Binder edits against a Deinococcus glyoxalase-family protein

The target was the glyoxalase/fosfomycin resistance/dioxygenase domain-containing protein from Deinococcus.

Target sequence: MHLHPYLGFGGQAREALEFYQSCLGGTLDLMTVADSPVAAQIPAHMQGHILHGSLSSGPLTLSASDMTEDVGRTHSVTLALTTHDADHARQVFGALAQGGAVTHPLSPSFWGGTFGQLTDRYGHHWMMNVLPQP

Starting minibinder sequence: SKERRLRQILNFLADLIETVSQMKRSGATGPADKRAFAEMAREQGRRVARGRTAEEQDFIRLLVDHAIKLTQ

Co-folded model of the target and the binder:
Amino acid sequence: MHLHPYLGFGGQAREALEFYQSCLGGTLDLMTVADSPVAAQIPAHMQGHILHGSLSSGPLTLSASDMTEDVGRTHSVTLALTTHDADHARQVFGALAQGGAVTHPLSPSFWGGTFGQLTDRYGHHWMMNVLPQP
Amino acid sequence: SKERRLRQILNFLADLIETVSQMKRSGATGPADKRAFAEMAREQGRRVARGRTAEEQDFIRLLVDHAIKLTQ
């Protein structure tokens, strides 16, 4: 059993996945409406919309689509990243925060690791946990 | 609206493609896996098609066939 975020956008899914790729690394797999067998039956303005896209970066998977209903953004979900690589964590945290807001600066925690929180440019919440080296 | 209904049908295809993506990621790509996906996709397509127009049902069927082809 696996779990990963499936993010809904109203036309920004390509831009968002490309942004997340620049932050997290990995491989994009994108399919537009134009790639579908029914493209000719779909309005011109939707042809470039993302039917399905995914970012795969090591153990990380993010999926997105422009086909979901626009129900707004939820504030109750935070995507948690956990790593032992402090230098990489600082790079990723800073990149994700671009165009957004750092809500808790990446700093030492009472349990011995490093912790931070941000809201990204799309309104998605992230936390970064850097575990002490084993 | 017509556009909203179309997005709902295309979202069904997006869900099938998500399943294909996860099959490939997990290595579930053998003949039995492909047959199981095709059976599920056709069943789900019939459920999504209930109560819709004949045109929409045909559209859904084309999308199901497309998703099945992606596993080949």

All structures and binding effects described here were predicted by computation, and none was measured in a laboratory.

1. The first candidate carried F59→M in binder helix 3, where the phenylalanine had rested against target V38, Q41 and I42. Predicted affinity increased greatly, and this became the running best. Methionine kept the contacts with V38 and Q41. Elsewhere, binder L10 traded target L51 for V33, while binder L63 and H66 reached target P37 and M31, respectively. A flexible chain in place of a rigid ring probably let the neighboring side chains settle more closely.

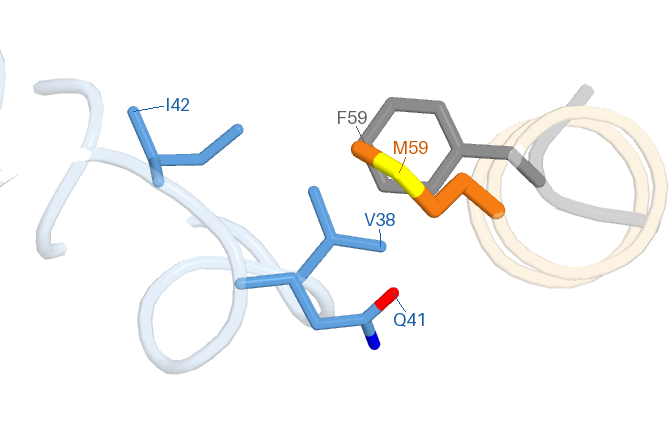
F59→M beside target V38, Q41 and I42, with the old side chain in gray, the new one in orange and target residues in blue. These views use one predicted model apiece and draw its polar contacts as dashes; the discussion ignores those that don't recur across predictions.

2. M59→V replaced that methionine, which touched target V38 and Q41, with a short, branched residue. The candidate scored below the running best. Valine reached only V38, and binder L10 shifted from target V33 back to L51, which binder L13 and A14 no longer touched. Position 59 seemed to need reach as well as flexibility.

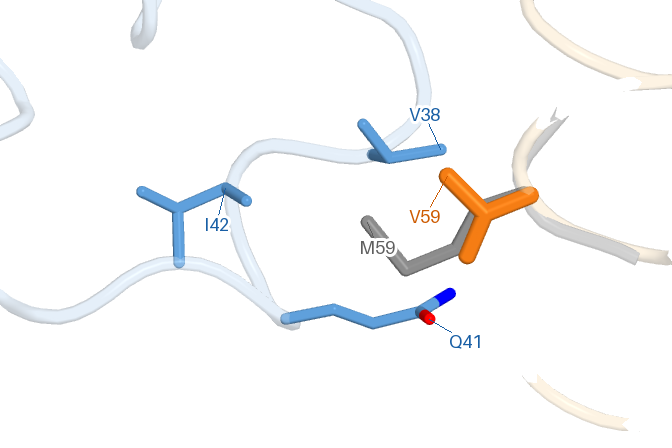
M59→V with target V38, Q41 and I42.

3. E18→S/Q22→E/M59→Y altered binder helices 1 and 3 together. E18 had hydrogen-bonded to target H4, H52 and S63, Q22 had bonded to target H4, and M59 had lain against target V38 and Q41. The calculation strongly disfavored the combination. S18 and E22 only grazed the target, while Y59 kept the methionine's partners. The lost hydrogen bonds were a plausible cause, though the return of a ring at position 59 may also have contributed.

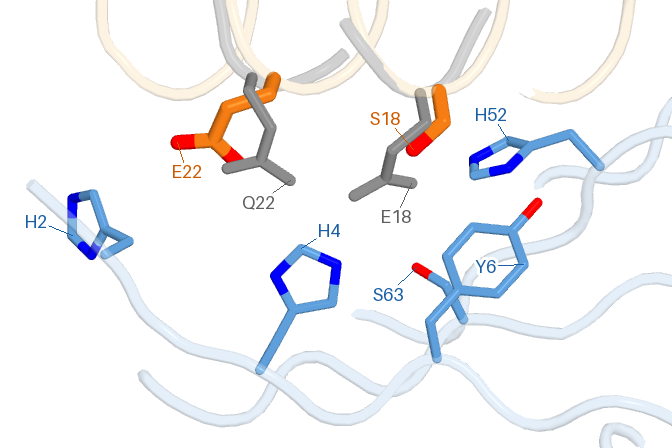
E18→S and Q22→E near target H2, H4, Y6, H52 and S63.

4. N11→E put an acid in binder helix 1, where asparagine had touched the target loop residues M67 and T68. Predicted affinity decreased. Glutamate kept both partners, so its own contacts did not explain the result. A negative charge may have been unwelcome near target E69, and binder L13 and A14 also lost contact with target L51.

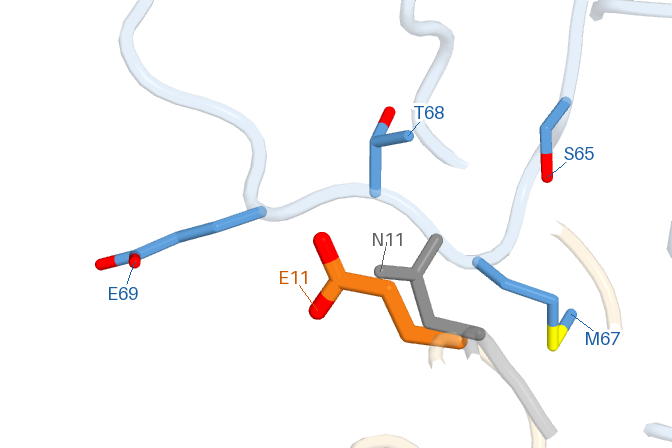
N11→E alongside target S65, M67, T68 and E69.

5. A14→I enlarged a small residue of binder helix 1 that sat against target L51. This candidate scored far below the running best. Isoleucine touched target Y6 as well as L51, but binder E3 lost its hydrogen bond to target H45, and binder L10 left target V33 and I42 for L51. The added bulk probably wedged the helix out of place, so that a local gain cost contacts farther along.

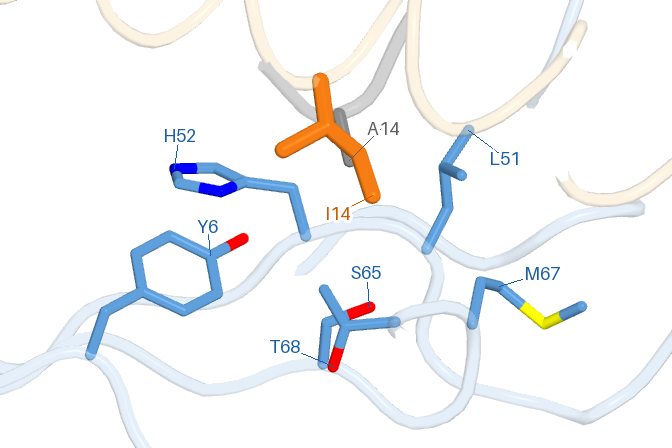
A14→I among target residues including Y6, L51, H52 and M67.

6. Near the start of binder helix 1, E3→Y removed a glutamate that hydrogen-bonded to target H45 and leaned on M46. The edit was disfavored by the calculation. Tyrosine lay against H45 without the bond or the M46 contact, and binder L6 came away from target I42. The ring was apparently a poor substitute for a carboxylate that could accept a hydrogen bond from the histidine.

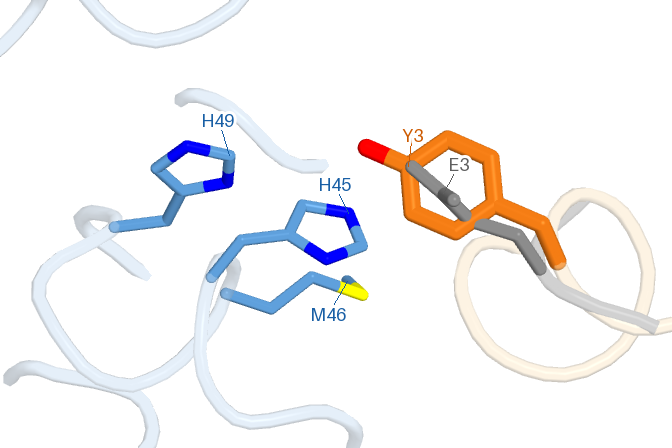
E3→Y next to target H45, M46 and H49.

7. S21→K lengthened a residue in binder helix 1 that had made no lasting contact with the target. Predicted affinity increased, and the edit joined the running best. Lysine formed a salt bridge with target D29 and hydrogen-bonded to the D29 backbone, H52 and S54. Binder R25 also gained a bond to target T61. The long side chain likely bridged a gap that serine could not, bringing positive charge to an acidic spot on the target's strands.

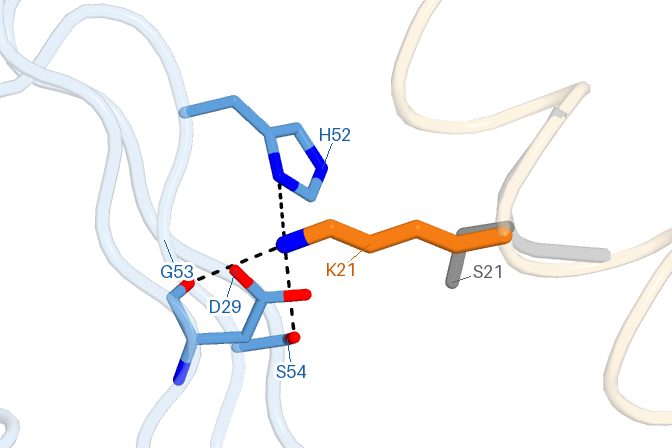
S21→K facing target D29, H52, G53 and S54.

8. In K2→R/S26→E/L62→T, the first two edits fell on binder helix 1 residues with no consistent target partner, while L62 in helix 3 had touched target V38. The candidate scored above the running best and replaced it, carrying all three edits forward. T62 met both target P37 and V38, whereas R2 and E26 merely brushed target Q41 and H2, respectively. Some contacts disappeared, including the bond from binder R25 to target T61. Threonine may have fitted the target loop better, but its effect was not isolated.

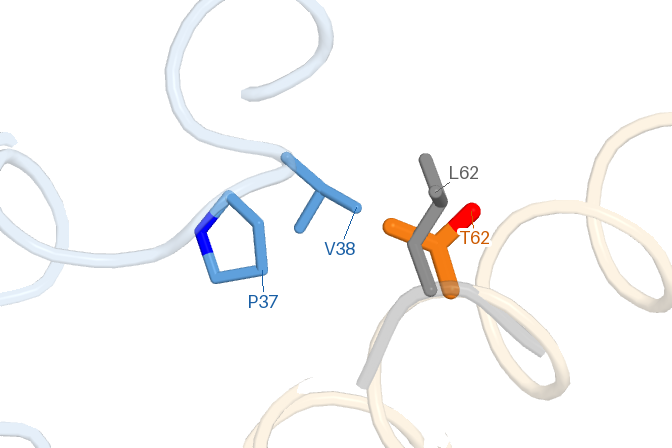
L62→T beside target P37 and V38.

9. E18→Y exchanged the binder glutamate that hydrogen-bonded to target H4, H52 and S63 and rested on Y6. The calculation disfavored it. Tyrosine lay against H4, Y6 and H52 but made none of those bonds, and binder K21 lost its bond to the target D29 backbone. This histidine-rich patch appeared to prefer a compact hydrogen-bond acceptor to extra aromatic surface.

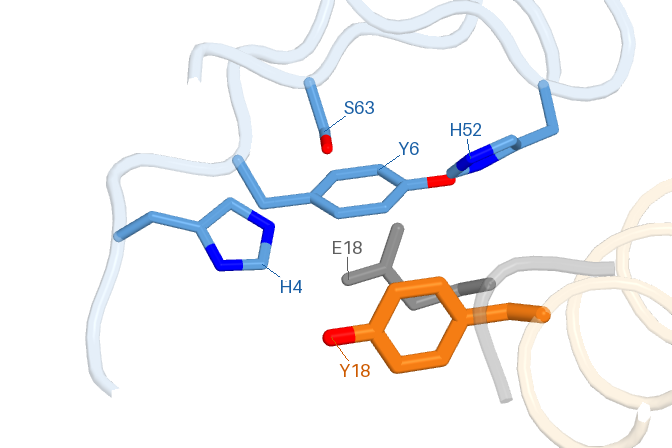
E18→Y with target H4, Y6, H52 and S63.

10. K21→H replaced the binder lysine that engaged target D29, H52 and S54. Predicted affinity fell. Histidine touched only H52, with no salt bridge or hydrogen bonds. Being shorter and mostly uncharged at neutral pH, it probably lacked both the reach and the charge to pair with D29.

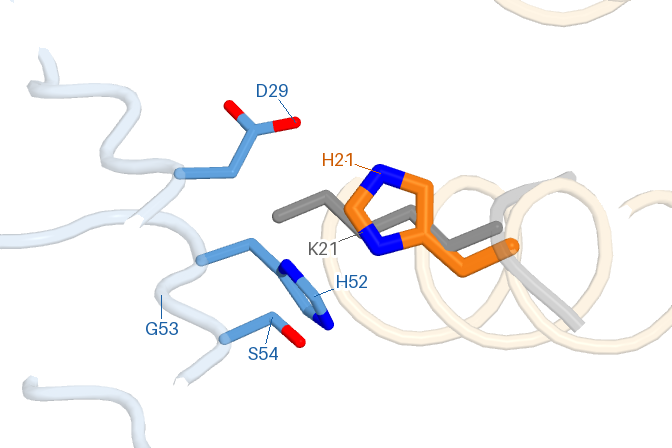
K21→H near target D29, H52, G53 and S54.

11. L13→W placed a large ring system in binder helix 1, where leucine had touched target L51. The result scored below the running best. Tryptophan kept L51 and spread over target M31, D35, S36 and P37. However, binder R7 lost target M46 and its bond to the D66 backbone, and binder L10 lost target M67. As at position 14, extra bulk seemed to unsettle the rest of the helix.

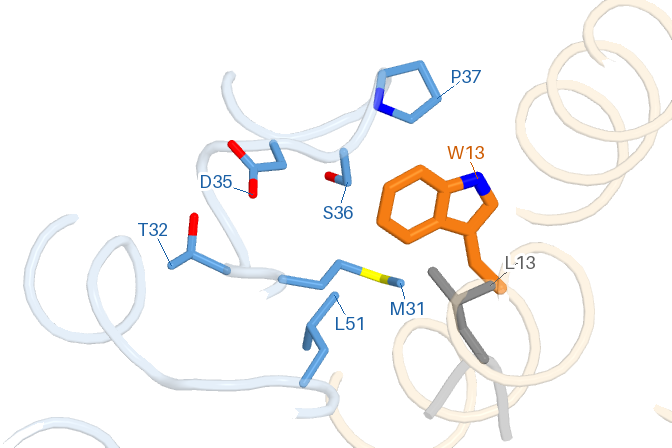
L13→W amid target M31, T32, D35, S36, P37 and L51.

12. E3→Y/N11→V/Q22→K ran along binder helix 1. E3 had engaged target H45 and M46, N11 had touched target M67 and T68, and Q22 had only skimmed target H2 and H4. Predicted affinity decreased sharply. The binder could not be placed reliably, so no new contacts could be read. E3→Y had already been disfavored alone, and the other edits may have added to its cost.

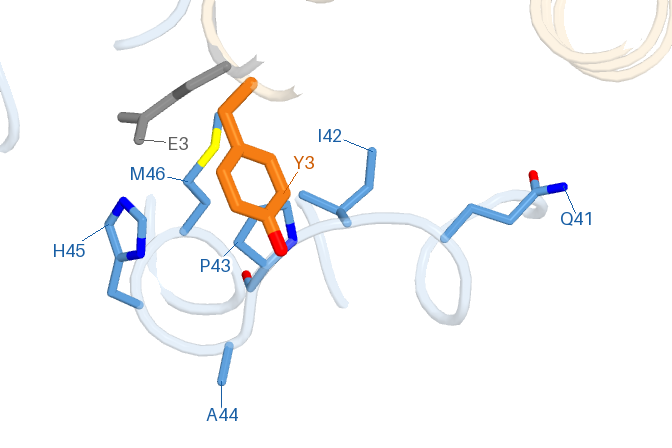
E3→Y near target Q41 through M46, with the variant superimposed on the earlier design's pose.

13. K21→E reversed the charge of the binder residue that paired with target D29 and bonded to H52 and S54. This candidate was disfavored by the calculation. Glutamate still hydrogen-bonded to S54, but it set a negative charge close to D29, and binder I17 lost target M31. Repulsion had likely replaced attraction, which agreed with the lysine's advantage over serine and histidine.

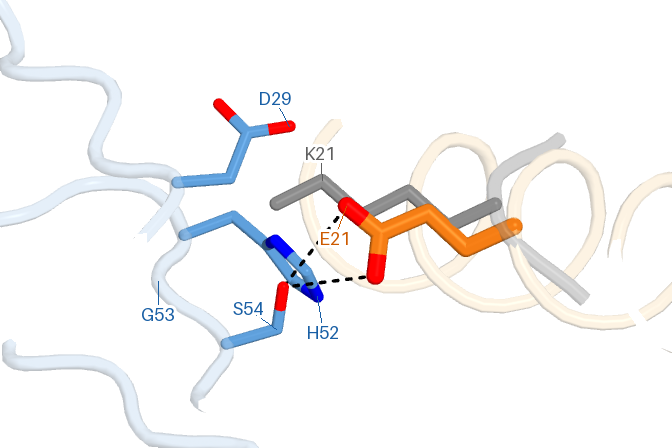
K21→E opposite target D29, H52, G53 and S54.

14. M40→F/T62→K/H66→F changed binder helices 2 and 3. M40 had no regular target contact, T62 had touched target P37 and V38, and H66 had touched P37. The set scored below the running best. F40 stayed out of the interface, K62 kept only V38, and F66 added target M31 to P37. Losing P37 at position 62 might have mattered, as might altered packing within the binder, but the effects could not be separated.

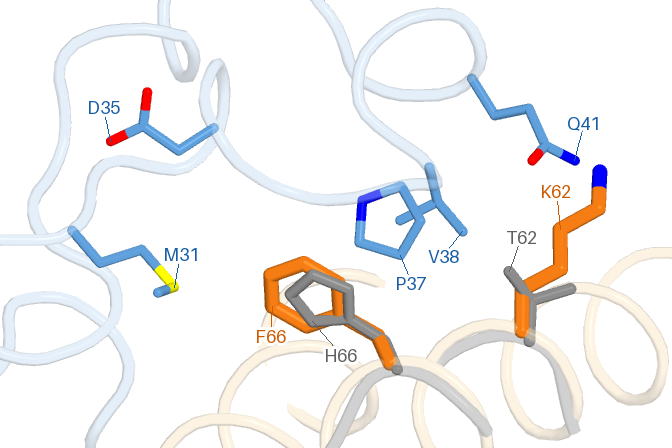
T62→K and H66→F with target M31, D35, P37, V38 and Q41.

15. R25→F replaced an arginine in binder helix 1 that lay in light contact with target H4, S54, T61 and S63. Predicted affinity decreased. Phenylalanine settled against target H2, while binder K21 lost its packing against target D29 and its bonds to the D29 backbone and H52. The cost was probably indirect, arising from disturbance of the lysine one helical turn away.

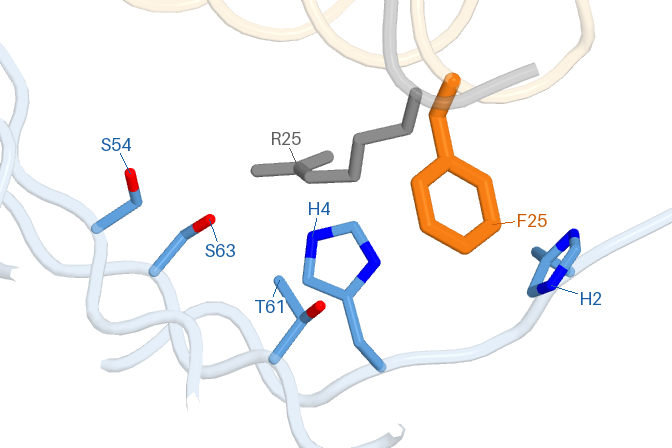
R25→F beside target H2, H4, S54, T61 and S63.

16. Q22→N shortened a binder side chain that only glanced off target H2 and H4. The candidate scored about level with the running best, which was retained. Asparagine remained in faint contact with H4. A conservative edit at such a loosely engaged position presumably had little to disrupt.

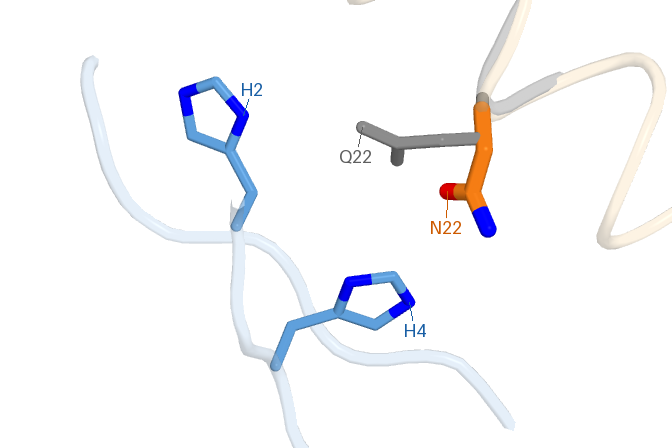
Q22→N next to target H2 and H4.

17. R2→K restored the binder's original lysine in place of an arginine that grazed target Q41. Predicted affinity was essentially unchanged, and R2 stayed. Lysine found no stable partner on the target. This suggested that the gain in candidate 8 had come from S26→E, L62→T or both.

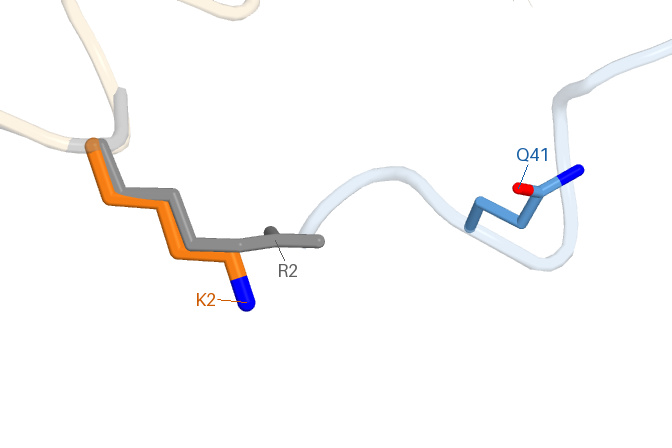
R2→K near target Q41.

18. L6→R/L10→Q/N11→D made a stretch of binder helix 1 more polar. L6 had lain against target I42 and P43, L10 among target V33, I42, L51 and M67, and N11 against target M67 and T68. The calculation heavily disfavored this candidate and gave no dependable arrangement of the complex. Removing leucines from a hydrophobic surface was a likely cause, though no single edit could be blamed.

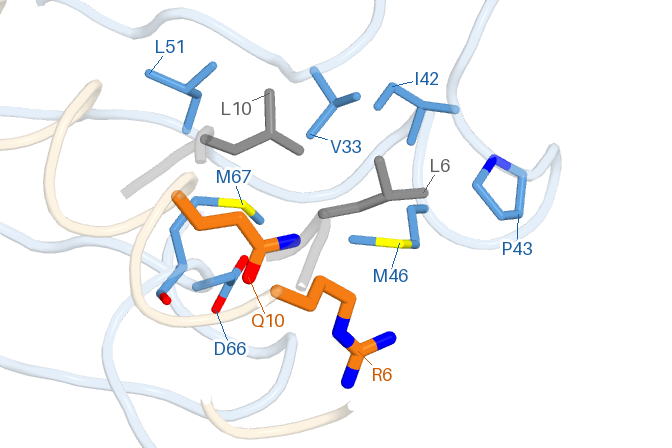
L10→Q and L6→R near target V33, I42, P43, L51 and M67, with the variant overlaid on the earlier design's pose.

19. L10→R put a charged side chain where the binder leucine nestled among target V33, I42, L51 and M67. It scored far below the running best. The binder's placement was too uncertain for contacts to be assigned. Burying a long, charged group among nonpolar residues was probably too costly for the interface to absorb.

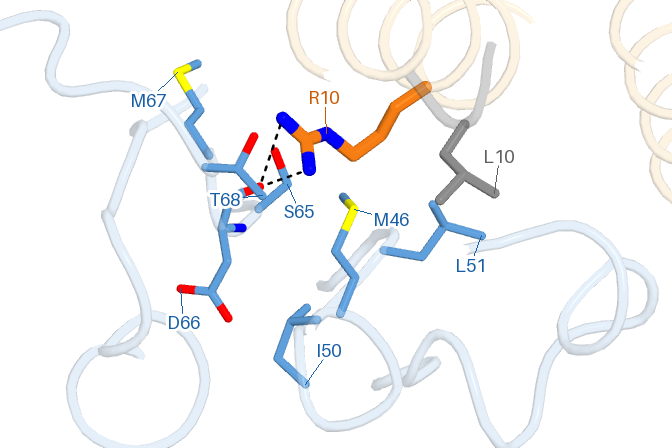
L10→R with target residues including M46, L51, D66 and M67.

The best design overall was candidate 8, which differed from the start by K2→R/S21→K/S26→E/F59→M/L62→T. It scored far above the starting design, and its interface was predicted with confidence.

Final binder sequence: SRERRLRQILNFLADLIETVKQMKREGATGPADKRAFAEMAREQGRRVARGRTAEEQDMIRTLVDHAIKLTQ

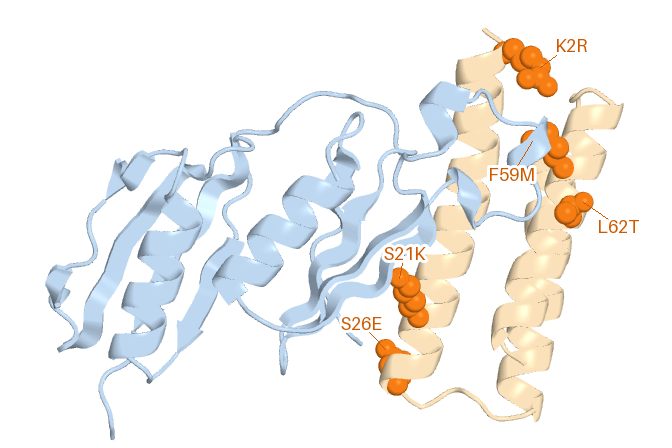
The whole final complex, with the target in pale blue, the binder in pale orange and the side chains that differ from the start as orange spheres.

The predictions favored a binder whose helix 1 offered a hydrophobic stretch followed by a charged one. Binder L6 and L10 covered the nonpolar surface around target I42, modestly sized L13 and A14 fitted against target L51, and I17 met target M31 and H52. Beyond these, the calculation preferred glutamate at binder position 18, for target H4, H52 and S63, and lysine at 21, for target D29, H52 and S54. Nearer the start of the helix, binder E3 bonded to target H45, R4 paired with target E69, R7 bonded to the target D66 backbone, and neutral N11 lay on target M67 and T68. On helix 3, flexible methionine was preferred at 59, with binder T62, L63 and H66 covering the target loop at P37 and V38. Binder positions 2 and 22 tolerated conservative edits.

The predictions argued against a charged residue at binder position 10, more bulk at 13 or 14, an acid at 11 or 21, a short, branched residue at 59, and the aromatic rings tried at 3, 18, 21, 25 and 59. Touching more of the target was not enough for an edit to be favored, particularly when it displaced contacts elsewhere along helix 1.